# Mutating an antibody Fv against nucleotide pyrophosphohydrolase

The target is nucleotide pyrophosphohydrolase: MEQLINNIEQWSTERGLHEGSPIRQFDKLVEEFGELVKGQNKQDKEMIKDSVGDMFIVLTIMVQQIKKIMKIEDSDPLMQSAVIFSYILRDVELNTVDYILTLGELGDKLLVFTEERTDLVSLSYILTKITDLIALLDVTAHFNNTDIKTCVQQAYDEIKNRKGKIIDGKFIKEADL

The starting Fv, numbered sequentially along each chain: VH: QVQLQQPGTDLVKPGASVKLSCKASGYLSEYQYFHWVKQRPGQGLEWIGNILVRKGYTNQNEKFKNKATLTVDKSSSTAYMHLSSLTSEDSAVYYCAIYQGARSYWGQGTTLTVSS VL: DIVMTQSQKFMSTSVGDRVSVTCKASQNIEDKVAWYQQKPGQSPKALIYSADFRLSGVPDRFTGSGSGTDFTLTISDVQSEDLTEYFCEQYYTKLSTFGGGTKLEIK

The predicted pose of the binder on its target:
Amino acid sequence: MEQLINNIEQWSTERGLHEGSPIRQFDKLVEEFGELVKGQNKQDKEMIKDSVGDMFIVLTIMVQQIKKIMKIEDSDPLMQSAVIFSYILRDVELNTVDYILTLGELGDKLLVFTEERTDLVSLSYILTKITDLIALLDVTAHFNNTDIKTCVQQAYDEIKNRKGKIIDGKFIKEADL
Amino acid sequence: QVQLQQPGTDLVKPGASVKLSCKASGYLSEYQYFHWVKQRPGQGLEWIGNILVRKGYTNQNEKFKNKATLTVDKSSSTAYMHLSSLTSEDSAVYYCAIYQGARSYWGQGTTLTVSS
Amino acid sequence: DIVMTQSQKFMSTSVGDRVSVTCKASQNIEDKVAWYQQKPGQSPKALIYSADFRLSGVPDRFTGSGSGTDFTLTISDVQSEDLTEYFCEQYYTKLSTFGGGTKLEIK
Repeated sequence: MEQLINNIEQWSTERGLHEGSPIRQFDKLVEEFGELVKGQNKQDKEMIKDSVGDMFIVLTIMVQQIKKIMKIEDSDPLMQSAVIFSYILRDVELNTVDYILTLGELGDKLLVFTEERTDLVSLSYILTKITDLIALLDVTAHFNNTDIKTCVQQAYDEIKNRKGKIIDGKFIKEADL
Repeated sequence: QVQLQQPGTDLVKPGASVKLSCKASGYLSEYQYFHWVKQRPGQGLEWIGNILVRKGYTNQNEKFKNKATLTVDKSSSTAYMHLSSLTSEDSAVYYCAIYQGARSYWGQGTTLTVSS
Repeated sequence: DIVMTQSQKFMSTSVGDRVSVTCKASQNIEDKVAWYQQKPGQSPKALIYSADFRLSGVPDRFTGSGSGTDFTLTISDVQSEDLTEYFCEQYYTKLSTFGGGTKLEIK
């Protein structure tokens, strides 16, 4: 997982995505969650796995953006730290409501973080919610006979040569420019 | 930030039961586990088990299956460990711990003494 | 159960030295090892997760290493406050276990 996170961060940095807005990144996170739910409704295991991987990548980039705002060194393994403290909830059936509650709390704290300037208390709260989301993603992967690392590896492999740039805090593919 | 509050000491007689508490103050995520650890005097750390705040789901060391029962009150952010049929071997410091926000938080421990 | 073995119960060292505390797992546990420091009369403090990931607020002189079955906590430039007890823990399974502990003493 550490190497995957490093690869995603490097990919993002090369494309300037780490300089984007955490609030805009949250919009992307909600969009990917919508695709996760769509995959669940269709019983489309591949769509579910793709969404798990994509959400993890979105969270990784969000943590980079937070590090830039906080003036935390790029070498600081903040995302790996959040992953290490994600609990394995695999035997606990969780649902869309658990995701919505967690996303709602994350979004609320991201607004406070961006509006009231940064502090360590807000950062700790945001990291806790990101860790909770990673744990929920792990549960989702488990109940679909896979694991979060496999989902993230697949998602990274699909994007690693993709080109584009960030506009208004969102990644725009080169084809859509 | 979270702080874990445990009673400092408890003195009980052999054969009795006791309920140890661990209260989290500050923000506690419902997707985090309370962990319980035993340490006898002059001895190492022994993991007892954990309990998920959200749904009370537990993982527990088989050694403590018939000794310890873990519960959690989500509304008060308080974990409990019930120890039954106490003997002198249960005399120990009992810690609770939580990992959240990329940090670990430990209570100060409850020193349980089982003596006549 | 996965047994975690710290073969040395006591180690002698001096302030300014480099010391290494070892821990061996009874099976391959990948990198799923944590290291803890415990001072007398205090609760344990986590230092290292994932064998080599130093937690926030932990001094740079603490370094973790190893994978599979053999793990090491290294303390460079030992300070007087470091002369205390260290435990390894595996969390490879849901049923965690601790090593027996290693006490660092003044030489």

All structures and binding effects here are model predictions, not experimental findings.

## Heavy Q100L

Heavy Q100L, in CDR-H3, ranks worse than the starting sequence. Glutamine and leucine both lie against target T128, so the contacts do not explain the difference. The starting design remains the parent sequence.

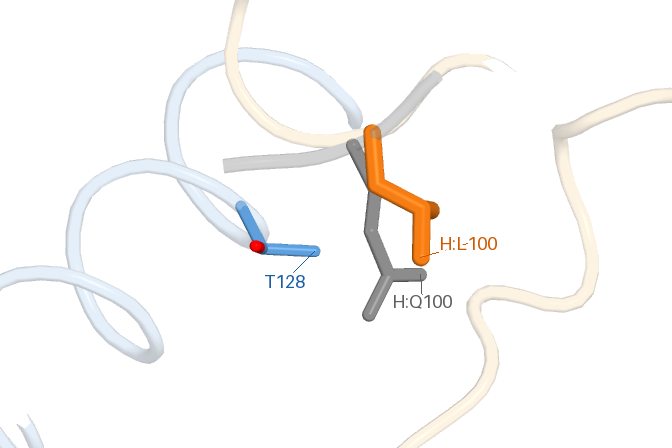
Heavy Q100L beside T128, with the old side chain gray, the new one orange and target residues blue. Throughout, dashed lines are the polar contacts of just the one model drawn; a bond that most other predictions lack is treated as absent in the text.

## Heavy Y31F, heavy Q100N and light S50V

Together, heavy Y31F, heavy Q100N and light S50V underperform badly in silico. In CDR-H1, Y31 hydrogen-bonds to target D98 and also contacts L89, L94, D132 and L136. Phenylalanine, lacking the hydroxyl, keeps only the last two. The shorter N100 just grazes target T128, while V50 in CDR-L2 gains contact with target I84. The losses may outweigh that gain, and all three mutations are dropped.

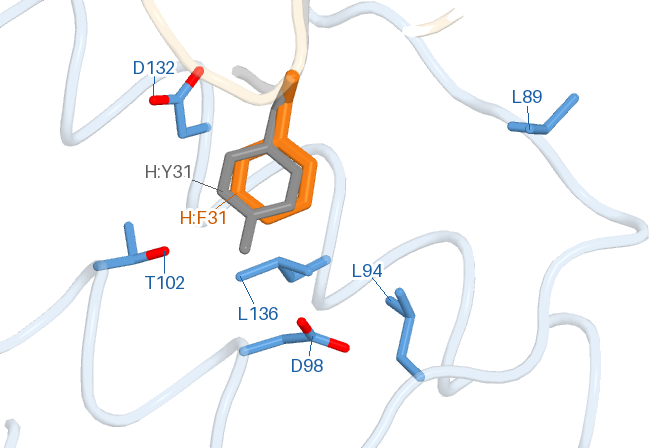
Heavy Y31F with target L89, L94, D98, D132 and L136.

## Heavy Y27Q and light Y49H

The predicted effect of heavy Y27Q with light Y49H is negative. Y27, in CDR-H1, hydrogen-bonds to target E105 and K129 and rests on Y125, T128 and K129; glutamine retains only Y125. At framework position 49, histidine keeps target F85 but loses I84. The pose also shifts, suggesting that one or both tyrosines help seat the Fv. Both stay.

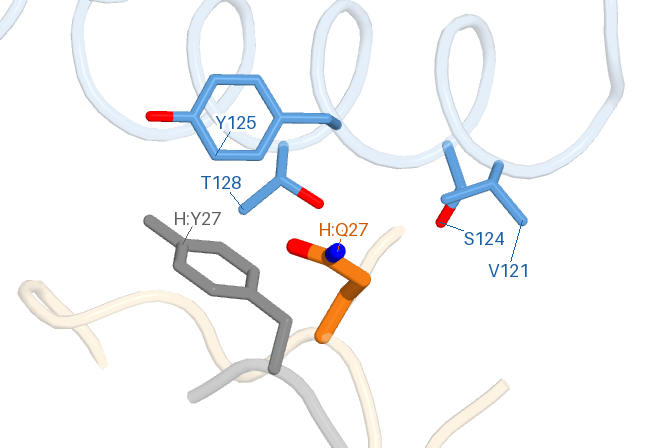
Heavy Y27Q near target Y125 and T128, with the old binder laid onto the new pose.

## Heavy Q32Y

Heavy Q32Y, in CDR-H1, is predicted to diminish binding. Glutamine hydrogen-bonds to target D132, whereas the bulkier tyrosine only brushes target Y87. Heavy G101 also loses its backbone hydrogen bond to target T128. The ring seems a poor trade for these polar contacts, and the parent sequence stands.

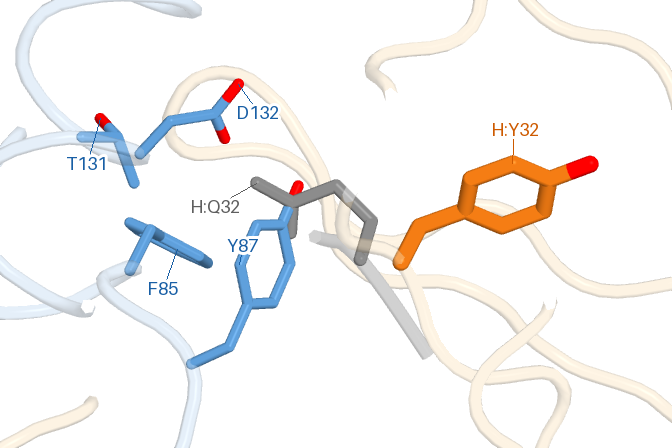
Heavy Q32Y with target F85, Y87, T131 and D132.

## Heavy Y33L, K55R and R103L

The variant with heavy Y33L, K55R and R103L ranks far worse. In the parent sequence, Y33 (CDR-H1) hydrogen-bonds to the target I88 backbone and contacts L89. K55 (CDR-H2) lies on target V92 and bonds to the E93 backbone, while R103 (CDR-H3) hardly reaches target F85. The variant cannot be placed reliably on the target, so its contacts offer no explanation, and it is discarded.

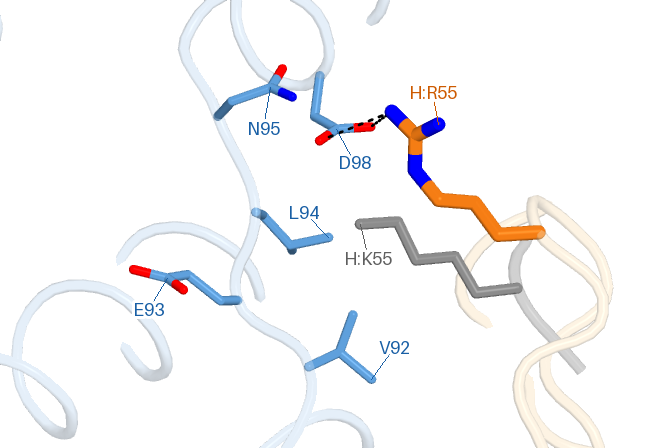
Heavy K55R near target V92, E93 and D98.

## Heavy E30T and Y31M

Heavy E30T and Y31M, neighbours in CDR-H1, outperform the parent sequence in silico. Position 30 makes no stable contact either way. Methionine keeps target D132 and L136 but gives up tyrosine's other contacts, including the hydrogen bond to target D98, which gains a salt bridge from heavy K55.

The earlier F31 variant has that bridge and the same two contacts, so these cannot be the whole explanation. Removing a negative charge near an acidic surface may help, as may methionine's flexibility. Both mutations join the parent sequence.

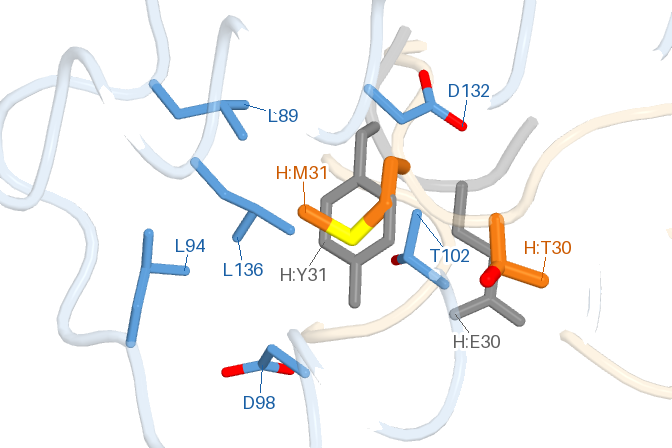
Heavy Y31M and E30T with target L89, L94, D98, D132 and L136.

## Heavy Q32V, heavy Y33P and light S50D

Combining heavy Q32V, heavy Y33P and light S50D has a negative predicted effect. Valine cannot hydrogen-bond to target D132 through its side chain, and proline loses the contacts Y33 now makes with target Y87 and L89. Light D50 still meets target I84, but sets a charge against a hydrophobic residue. Any of these could contribute, and none is kept.

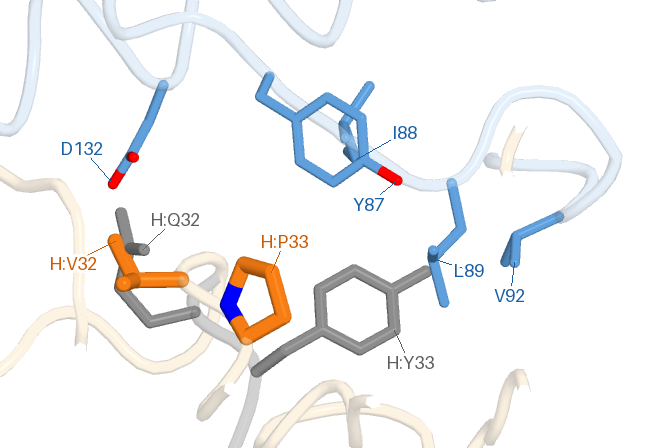
Heavy Y33P and Q32V with target Y87, I88, L89 and D132.

## Light Y49N and Y91D

Light Y49N with Y91D ranks worse, leaving the parent sequence unchanged. Y49 spans target I84 and F85, while asparagine reaches only I84. Position 91, in CDR-L3, has no persistent contact before or after. As with histidine, a smaller residue at 49 covers less of this hydrophobic patch, a plausible cost, though again a second mutation is present.

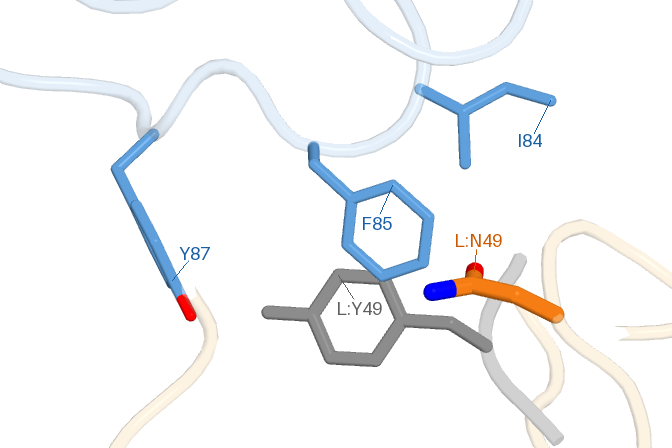
Light Y49N with target I84, F85 and Y87.

## Heavy Q32D and R54A

Heavy Q32D and R54A are predicted to diminish binding sharply. In the parent sequence, Q32 hydrogen-bonds to target D132. R54, in CDR-H2, forms a salt bridge and a hydrogen bond with target D98 and touches L101. No reliable complex emerges for the variant, but adding an acid and removing a base would be expected to suit these aspartates poorly. The pair is dropped.

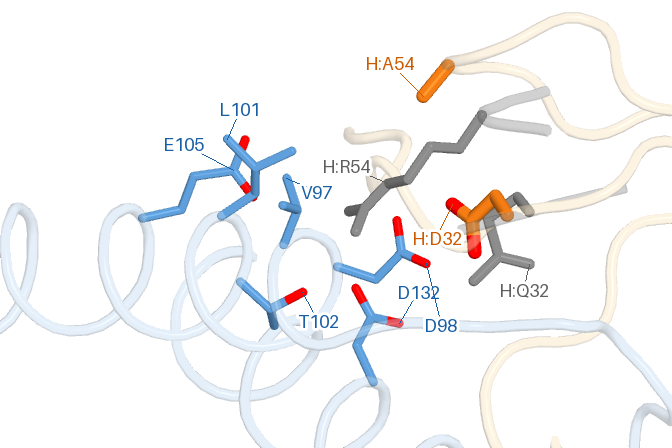
Heavy R54A and Q32D with target D98, L101, E105 and D132.

## Light Y92N

Light Y92N, in CDR-L3, ranks about level with the parent sequence. Neither side chain engages the target consistently, which fits a neutral result. Tyrosine stays.

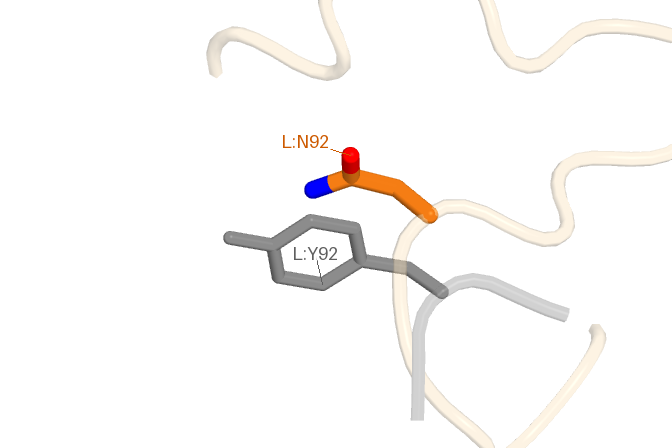
Light Y92N, with no target residue close enough to draw.

## Heavy Y33F, light S50A and light F53G

Heavy Y33F, light S50A and light F53G jointly underperform in silico. F33 keeps target L89 but loses Y87. In CDR-L2, A50 lets go of target I84, and G53 removes a ring that lies across target S81 and I84. Thinner packing is the likely cost, and the parent sequence is retained.

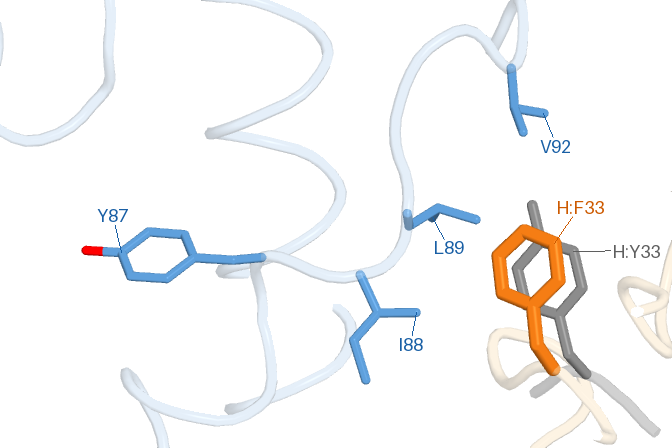
Heavy Y33F with target Y87, I88, L89 and V92.

## Heavy G101P, A102P and R103K

Rewriting CDR-H3 with heavy G101P, A102P and R103K is predicted to boost binding. G101 only skims target S124 and T128, whereas proline packs against F85, L127 and T128 and makes a backbone hydrogen bond to S124. P102 touches target F85 more lightly than alanine does, and K103, unlike arginine, just reaches it.

The new packing centres on P101, and prolines may also stiffen the loop, but no variant separates the three mutations. All are carried forward.

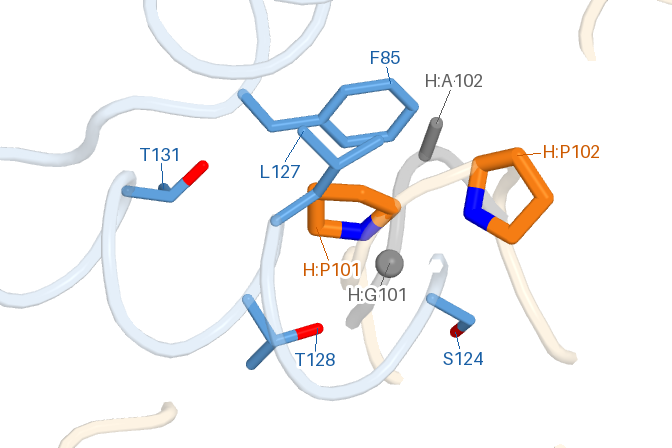
Heavy G101P and A102P with target F85, S124, L127 and T128.

## Heavy M31F and P102F

With heavy M31F and P102F, the predicted effect is strongly negative. Yet F31 adds target Y87, L89 and D98 to methionine's contacts, and F102 trades light touches on target F85 and S124 for packing on L78 and L127. Meanwhile, heavy Q100 loses target T128, and heavy P101 loses its bond to S124. The rings may disturb the loops, but the contacts do not explain so large a drop. Neither is kept.

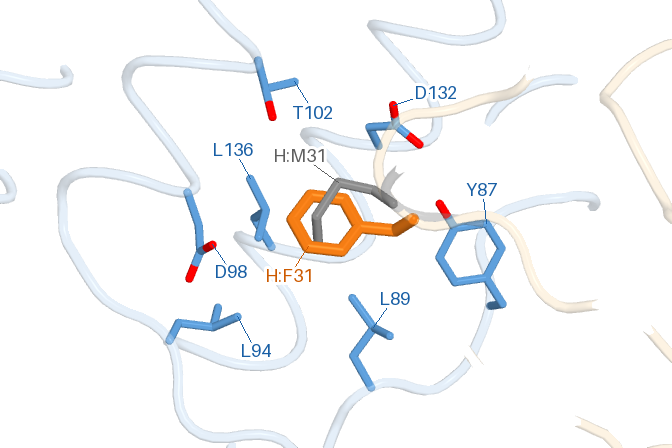
Heavy M31F with target Y87, L89, D98, D132 and L136.

## Heavy Y57K

Heavy Y57K, in CDR-H2, ranks better. Tyrosine simply rests against target D91. Lysine forms a salt bridge with it and also contacts V92, so its charged tip and aliphatic stem appear well matched to this loop. Farther away, heavy P101 exchanges target S124 and T128 for S81 and A82. The mutation is kept.

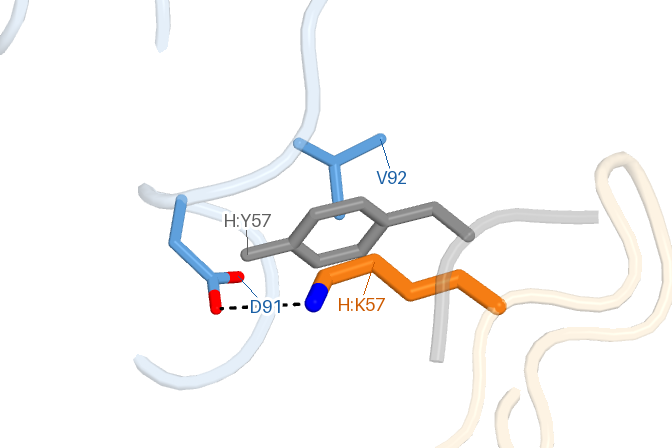
Heavy Y57K with target D91 and V92.

## What the predictions favor

The best design carries heavy E30T, Y31M, Y57K, G101P, A102P and R103K, and ranks far better than the start, with a confidently predicted interface.

Its sequence is: VH: QVQLQQPGTDLVKPGASVKLSCKASGYLSTMQYFHWVKQRPGQGLEWIGNILVRKGKTNQNEKFKNKATLTVDKSSSTAYMHLSSLTSEDSAVYYCAIYQPPKSYWGQGTTLTVSS VL: DIVMTQSQKFMSTSVGDRVSVTCKASQNIEDKVAWYQQKPGQSPKALIYSADFRLSGVPDRFTGSGSGTDFTLTISDVQSEDLTEYFCEQYYTKLSTFGGGTKLEIK

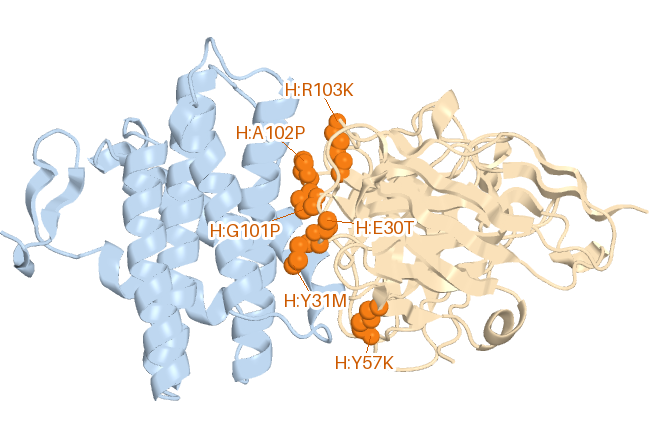
The final complex, with the target pale blue, the binder pale orange and the mutated side chains as orange spheres.

The predictions favor positive charge facing the target's aspartates: heavy R54 and K55 at D98, and heavy K57 at D91. Only for K57 is the benefit isolated by a single mutation.

Hydrophobic target surfaces appear to want rings and aliphatic chains. Light Y49, F53 and L55 and heavy Y99 and P101 cover the I84–F85 patch, while heavy Y33 and L52 meet L89. Heavy Y27 lies along target Y125, T128 and K129, and flexible heavy M31 reaches L136. Nearby, polar heavy S29 hydrogen-bonds to target D132.

Glutamine is preferred at heavy 100 and 32, although Q32 no longer shows its hydrogen bond in the final model. The predictions argue against shrinking the interface aromatics at heavy 27 and 33 or light 49 and 53, making the D98–D132 side of the interface more acidic, and placing phenylalanine at heavy 31 or 102, though all these warnings come from combined mutations.